Substitutions in a minibinder against an AsnC-type protein

The target is an HTH asnC-type domain-containing protein from Bacillales, with this sequence: MDQIDLQILELLKHNARISFSELGRKVNMTQPAVSERVKRLEEKGVITGYRAVLSPDKMGKGVTAFILIQASHCDRLTAFAKQSQEVAEIYQVSGLYNFLMKIETASMKSLETFIYQCSEYGHTTTMTVLSIPLDQQA

Its binding site combines the face of a helix, a neighbouring threonine-rich strand and nearby loops. The starting design is an 84-residue minibinder: SRELRRVLRKFAELKREFAQLKERAKDHPKLVRKIAVLIANIERIGAEVDRALAAGDLKDRAQVLAHFEMLIGVLRRIVNKGLA

Modelled complex:
Amino acid sequence: MDQIDLQILELLKHNARISFSELGRKVNMTQPAVSERVKRLEEKGVITGYRAVLSPDKMGKGVTAFILIQASHCDRLTAFAKQSQEVAEIYQVSGLYNFLMKIETASMKSLETFIYQCSEYGHTTTMTVLSIPLDQQA
Amino acid sequence: SRELRRVLRKFAELKREFAQLKERAKDHPKLVRKIAVLIANIERIGAEVDRALAAGDLKDRAQVLAHFEMLIGVLRRIVNKGLA
Repeated sequence: MDQIDLQILELLKHNARISFSELGRKVNMTQPAVSERVKRLEEKGVITGYRAVLSPDKMGKGVTAFILIQASHCDRLTAFAKQSQEVAEIYQVSGLYNFLMKIETASMKSLETFIYQCSEYGHTTTMTVLSIPLDQQA
Repeated sequence: SRELRRVLRKFAELKREFAQLKERAKDHPKLVRKIAVLIANIERIGAEVDRALAAGDLKDRAQVLAHFEMLIGVLRRIVNKGLA
């Protein structure tokens, strides 16, 4: 992966809707040459996909929280989390806790209900997001 | 802060209720251990409230209060299930 590929990736990180014509102009390449580089980056798995970045607030999920849990039954917790529309991400982690979940939900009341359900799987600690000073994915 | 002191009193009340539940469960070692973890968690949260009171300048005050009230709600549901 060379310097031109890195420039292409940086431009796409900021605007995935940039045309290959404009992308080519910005990196001093023809449209067919840039298209071939992007295709290789996708095939190699450097670019894993393209997705709309959505506002949780405007989707009715204005409360974000992180839950650490020390789960006694990892498979049961994982199955529960995969079925829940409120779980945005789940990670198995090292340390005192073995799972970390990112929750996007409608209200503090729905968060309360979710945490209560999680308490059946183990000890939880919850951190409610107050603000996001840096959000490189927005 | 009047609101944060009220929150702290609510956690103190919950701690006392869990202590009563722990005594009722004294012949059930696994349950005693689960309740002890909940009591320790309440103590940790109480320390967080104390630090917020001591800071004096609470950024995002409404959200912080809502967070603590939410945790009170979770613990209230847990203790009420165990007292029933």

From the binder's second helix, Val37 and Asn41 rest against target His123. Its third helix runs along the target helix and also reaches target Thr128 and Leu130. All structures and binding effects here are computed, not measured. Each trial modifies the running best and is compared with it.

Q: In trial 1, would G73K be worth keeping for binding?

A: No, predicted binding declines sharply. Gly73, on the binder's third helix, only grazes target Glu112, and with lysine no reliable complex emerges. Although lysine could pair with glutamate, there may be too little room for it.

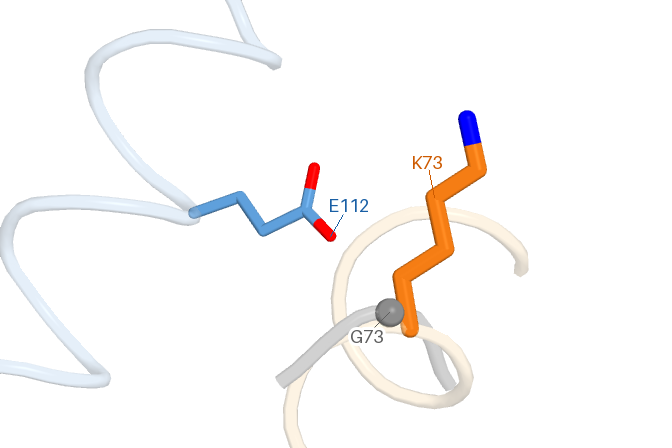
G73K beside target Glu112, with the old residue gray, the new one orange and the target blue. Dashes in these pictures mark polar contacts in a single prediction; the discussion ignores those that don't recur across predictions.

Q: In trial 2, is the interaction likely to be reinforced by N41T?

A: No, it is predicted to stay much as it is. Threonine lies against target His123 just as asparagine does, so one small polar side chain seems to stand in for another. The binder keeps Asn41.

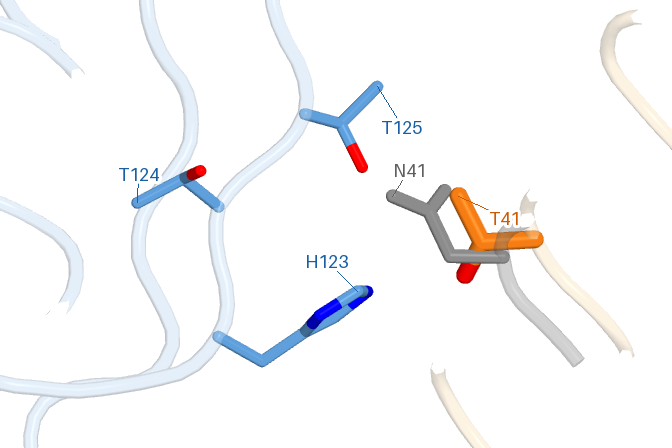
N41T with target His123, Thr124 and Thr125.

Q: In trial 3, what does G73N do to binding?

A: It severely impairs predicted binding. Glycine's light touch on target Glu112 gives way to an uncertain placement of the binder. With both asparagine and lysine faring badly, the helices probably approach too closely here for such side chains.

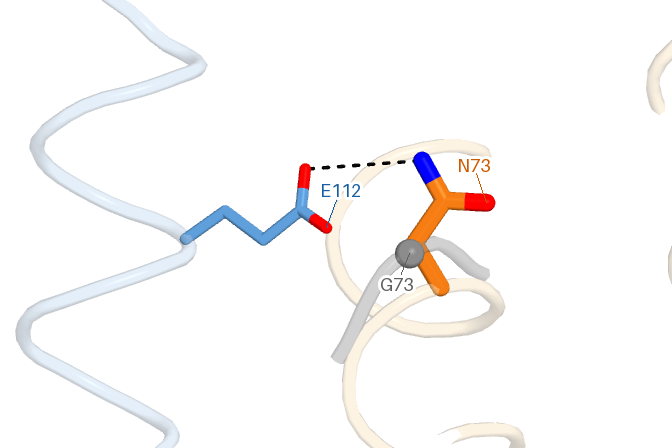
G73N beside target Glu112.

Q: In trial 4, is the R77Q variant worth pursuing?

A: No, it is predicted to bind far worse. Arg77, on the binder's third helix, hydrogen-bonds to target Thr113 and leans on Tyr116. The variant has no dependable binding position, perhaps because the shorter, neutral glutamine cannot serve both partners.

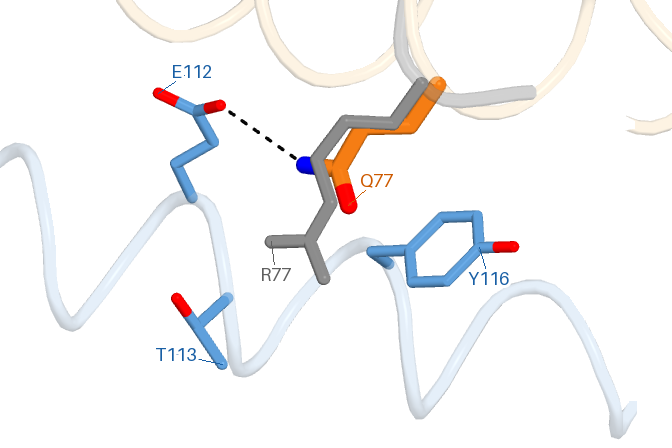
R77Q with target Glu112, Thr113 and Tyr116.

Q: In trial 5, do H67N and M70F together strengthen binding?

A: No, modelled binding gets much weaker. On the binder's third helix, His67 hydrogen-bonds to target Thr128, while Met70 nestles among target Met108, Leu111, Glu112 and Ile115. The variant cannot be placed reliably. Asparagine may miss the bond, or the rigid phenyl ring may fit poorly, but their effects cannot be separated.

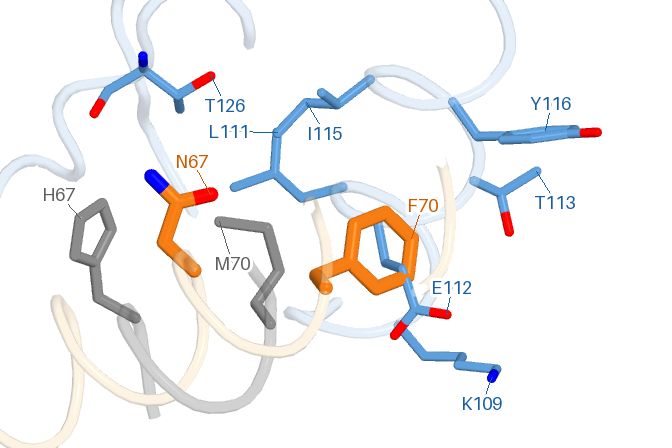
H67N and M70F with target residues including Leu111, Glu112, Ile115 and Thr126.

Q: In trial 6, does R77V make the binder stick better?

A: No, it makes predicted binding far worse. Arginine's contacts with target Thr113 and Tyr116 give way to no convincing complex. Neither polar glutamine nor hydrophobic valine replaces it, suggesting that its reach or charged tip matters.

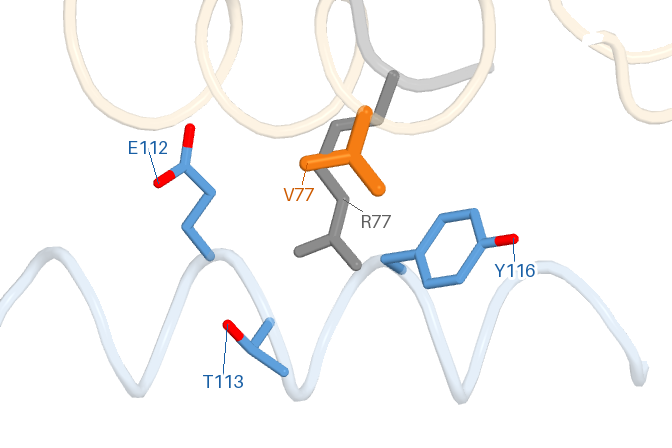
R77V with target Glu112, Thr113 and Tyr116.

Q: In trial 7, would N41Q with K81M be worth adopting?

A: Not especially; computed binding barely changes. Binder residue 41 leaves target His123 to lie against Thr125 and hydrogen-bond to the Thr126 backbone. On the binder's third helix, residue 81 only brushes target Tyr116, whether lysine or methionine. The new bond comes with no net gain, and neither substitution is kept.

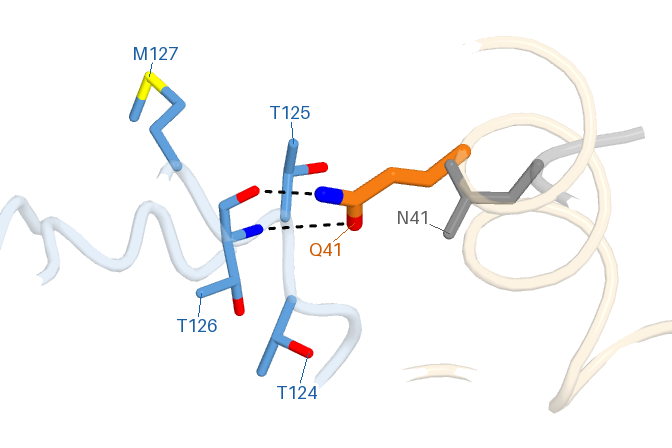
N41Q with target Thr124, Thr125, Thr126 and Met127.

Q: In trial 8, are V37H and M70Q likely to reinforce the interaction?

A: No, they are predicted to undermine it badly. Binder Val37 touches target His123 and binder Met70 sits in the largely hydrophobic patch around target Leu111, whereas the variant finds no reliable fit. Burying a polar glutamine there could be costly, though this trial isolates neither substitution.

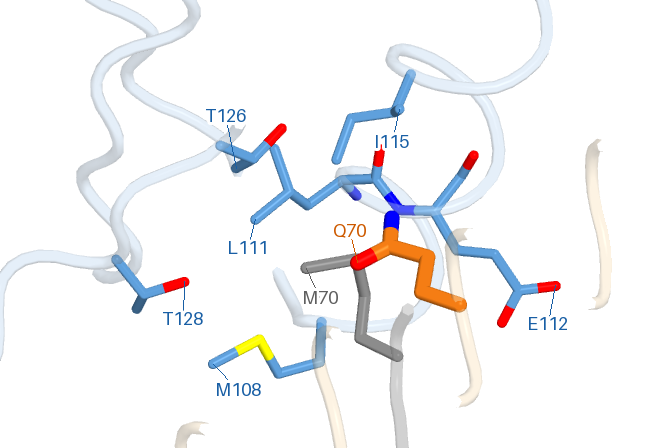
M70Q with target residues including Met108, Leu111, Glu112 and Ile115.

Q: In trial 9, how does M70A affect binding?

A: It greatly impairs modelled binding, and the binder's position becomes uncertain. Alanine's methyl group presumably cannot fill the space that methionine occupies among target Met108, Leu111, Glu112 and Ile115.

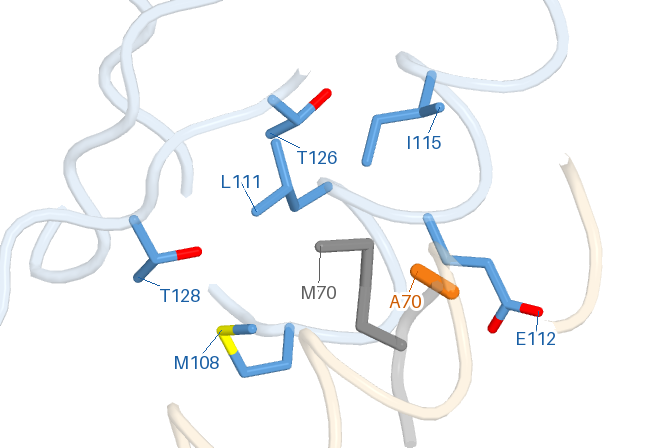
M70A with target residues including Met108, Leu111, Glu112 and Ile115.

Q: In trial 10, is Q63R worth pursuing for binding?

A: No, predicted binding is essentially unchanged. Gln63, on the binder's third helix, rests on target Leu130. Arginine keeps that contact and hydrogen-bonds to the same residue's backbone, possibly gaining little over a bond to water. The starting design remains the running best.

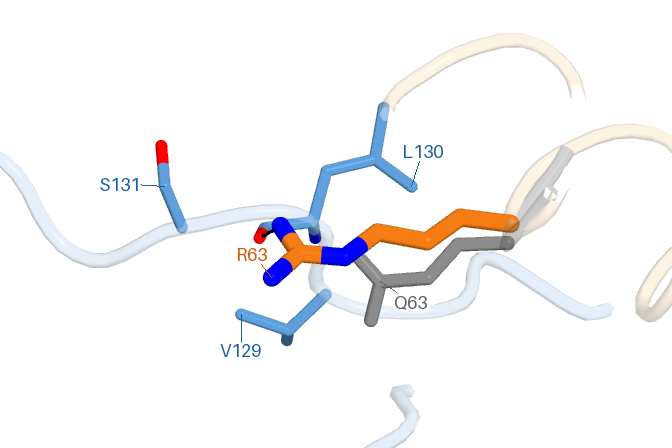
Q63R with target Val129, Leu130 and Ser131.

Q: In trial 11, do N41D and V74R strengthen binding?

A: No, computed binding gets far weaker. Before the change, binder Asn41 touches target His123, and Val74 on the binder's third helix fits against target Glu112 and Ile115. Afterwards no trustworthy arrangement appears. A long, charged arginine might crowd the helices, but this pair alone cannot assign blame.

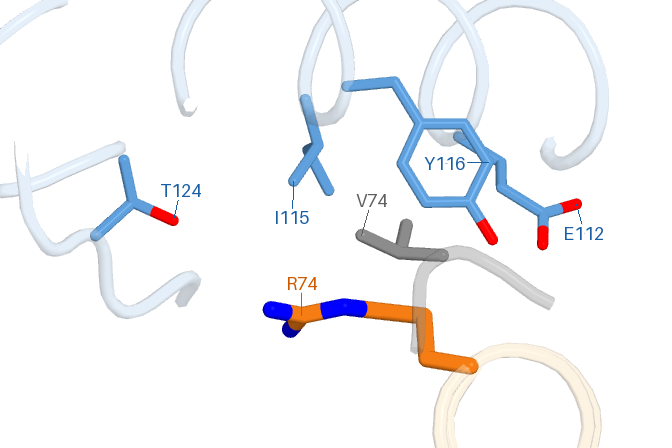
V74R with target Glu112, Ile115, Tyr116 and Thr124.

Q: In trial 12, does N41D alone help the binder stick?

A: Yes, it improves predicted binding and joins the running best. Where asparagine touches target His123, aspartate lies against Thr125 and hydrogen-bonds to the Thr126 backbone. Glutamine makes similar contacts in trial 7 without a net gain, so a charged carboxylate may be the better partner for the backbone NH. The result also points to V74R as the problem in trial 11.

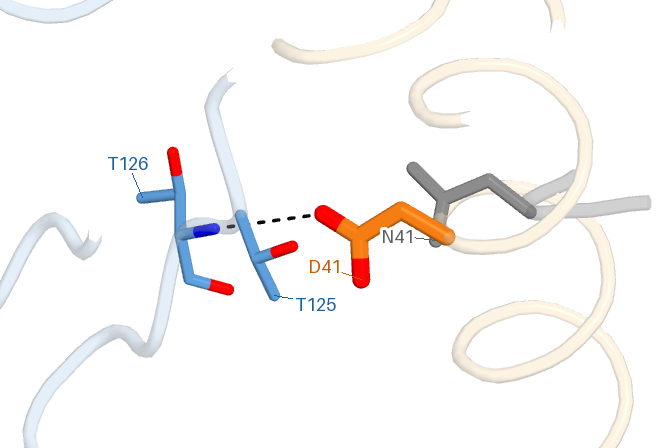
N41D with target Thr125 and Thr126.

Q: In trial 13, would V37H be worth keeping?

A: Not especially; predicted binding hardly moves. Histidine rests on target His123 as valine does, and the binder retains Val37. This tolerance suggests that M70Q drives the loss in trial 8, although binder residue 41 now differs.

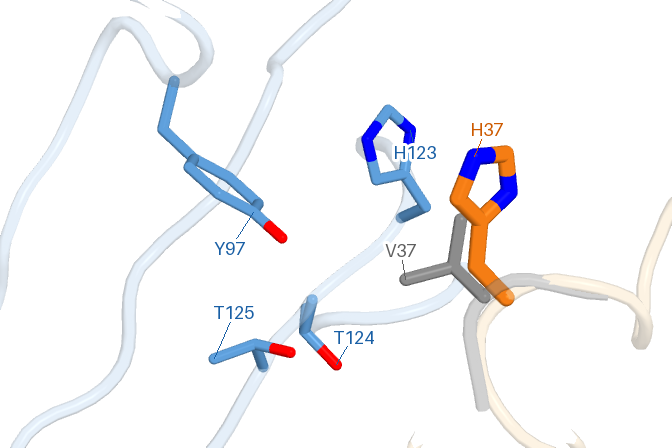
V37H with target Tyr97, His123, Thr124 and Thr125.

Q: In trial 14, is L38K likely to reinforce the interaction?

A: Yes, it is predicted to, and it is carried forward alongside N41D. Leu38, on the binder's second helix, has no consistent contact with the target. Lysine hydrogen-bonds to both the backbone and the side chain of target Thr124. Its long, amine-tipped side chain seems well suited to reaching the strand's oxygen atoms.

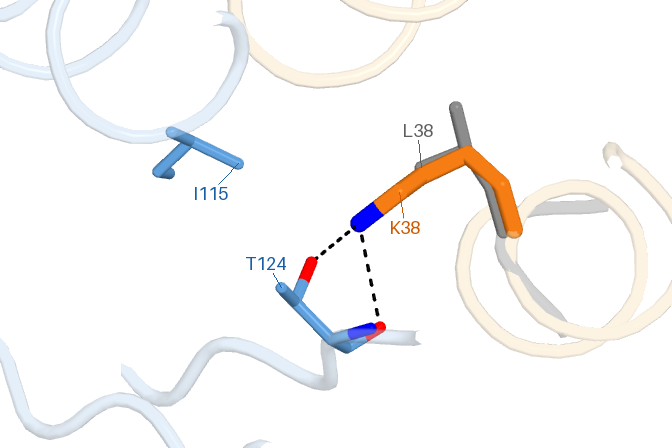
L38K with target Ile115 and Thr124.

Q: In trial 15, what does V37E do to binding?

A: It impairs predicted binding and is set aside. Glutamate touches target His123 as valine does, but binder Asp41 trades its bond to the target Thr126 backbone for one to Thr125. Repulsion between acidic side chains a helical turn apart may cause the shift.

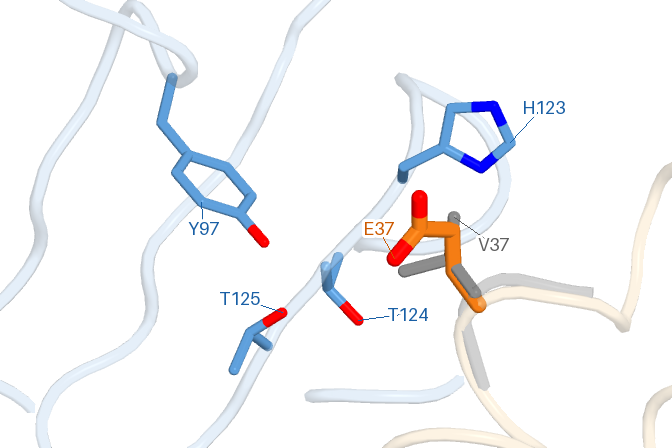
V37E with target Tyr97, His123, Thr124 and Thr125.

Q: In trial 16, is the variant with V37H and D41E worth pursuing?

A: Yes, it is predicted to bind better and becomes the running best. Binder His37 keeps valine's contact with target His123 and adds hydrogen bonds to Tyr97 and the Thr124 backbone. Binder Glu41 preserves aspartate's contacts with target Thr125 and Thr126. Elsewhere, binder Lys81 gains a salt bridge with target Glu120, while binder His67 loses contact with target Met127. The longer glutamate might let histidine settle differently than in trial 13, but L38K is also present now, and neither new substitution can take sole credit.

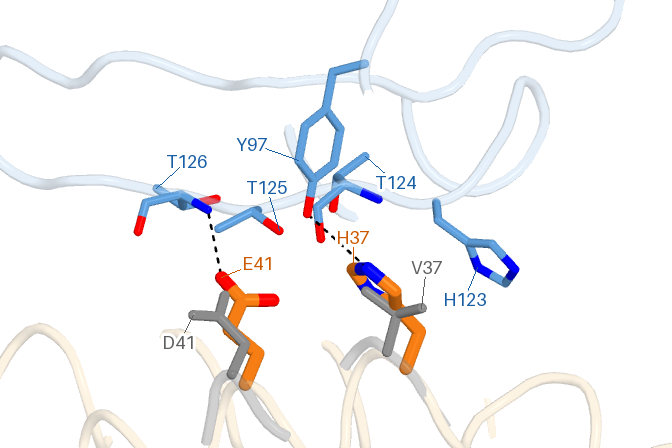
V37H and D41E with target Tyr97, His123, Thr124, Thr125 and Thr126.

The best design overall carries V37H, L38K and N41E relative to the start. It is predicted to bind far better than the start, with a confidently modelled interface. Its sequence is: SRELRRVLRKFAELKREFAQLKERAKDHPKLVRKIAHKIAEIERIGAEVDRALAAGDLKDRAQVLAHFEMLIGVLRRIVNKGLA

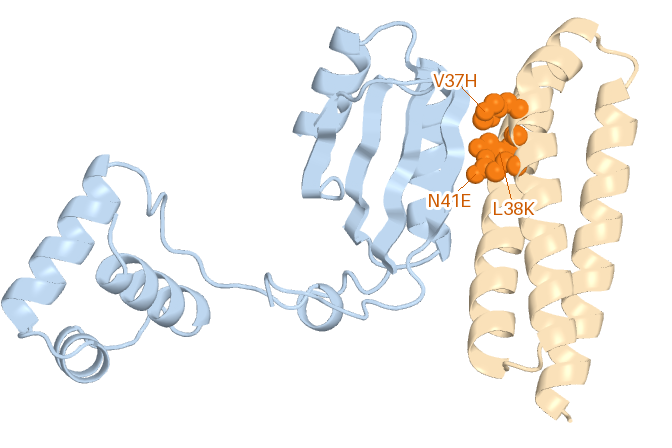
The final complex, with the target pale blue, the binder pale orange and side chains that differ from the start as orange spheres.

Against the target helix, the predictions favor a close fit from the binder's third helix: glycine at 73, flexible and hydrophobic methionine at 70, probably a compact valine at 74, and arginine at 77 to reach target Thr113 and Tyr116. They argue against enlarging residue 73, shortening residues 70 or 77, and, less directly, placing polar or charged groups at 70 or 74. Binder His67 hydrogen-bonds to target Thr128 and the Thr126 backbone, though it is never tested alone.

Along the target strand, the predictions favor hydrogen-bonding side chains from the binder's second helix: a carboxylate at 41 for the target Thr126 backbone, lysine at 38 for target Thr124, and histidine at 37 when accompanied by binder Lys38 and Glu41. They disfavor glutamate at 37, at least beside binder Asp41.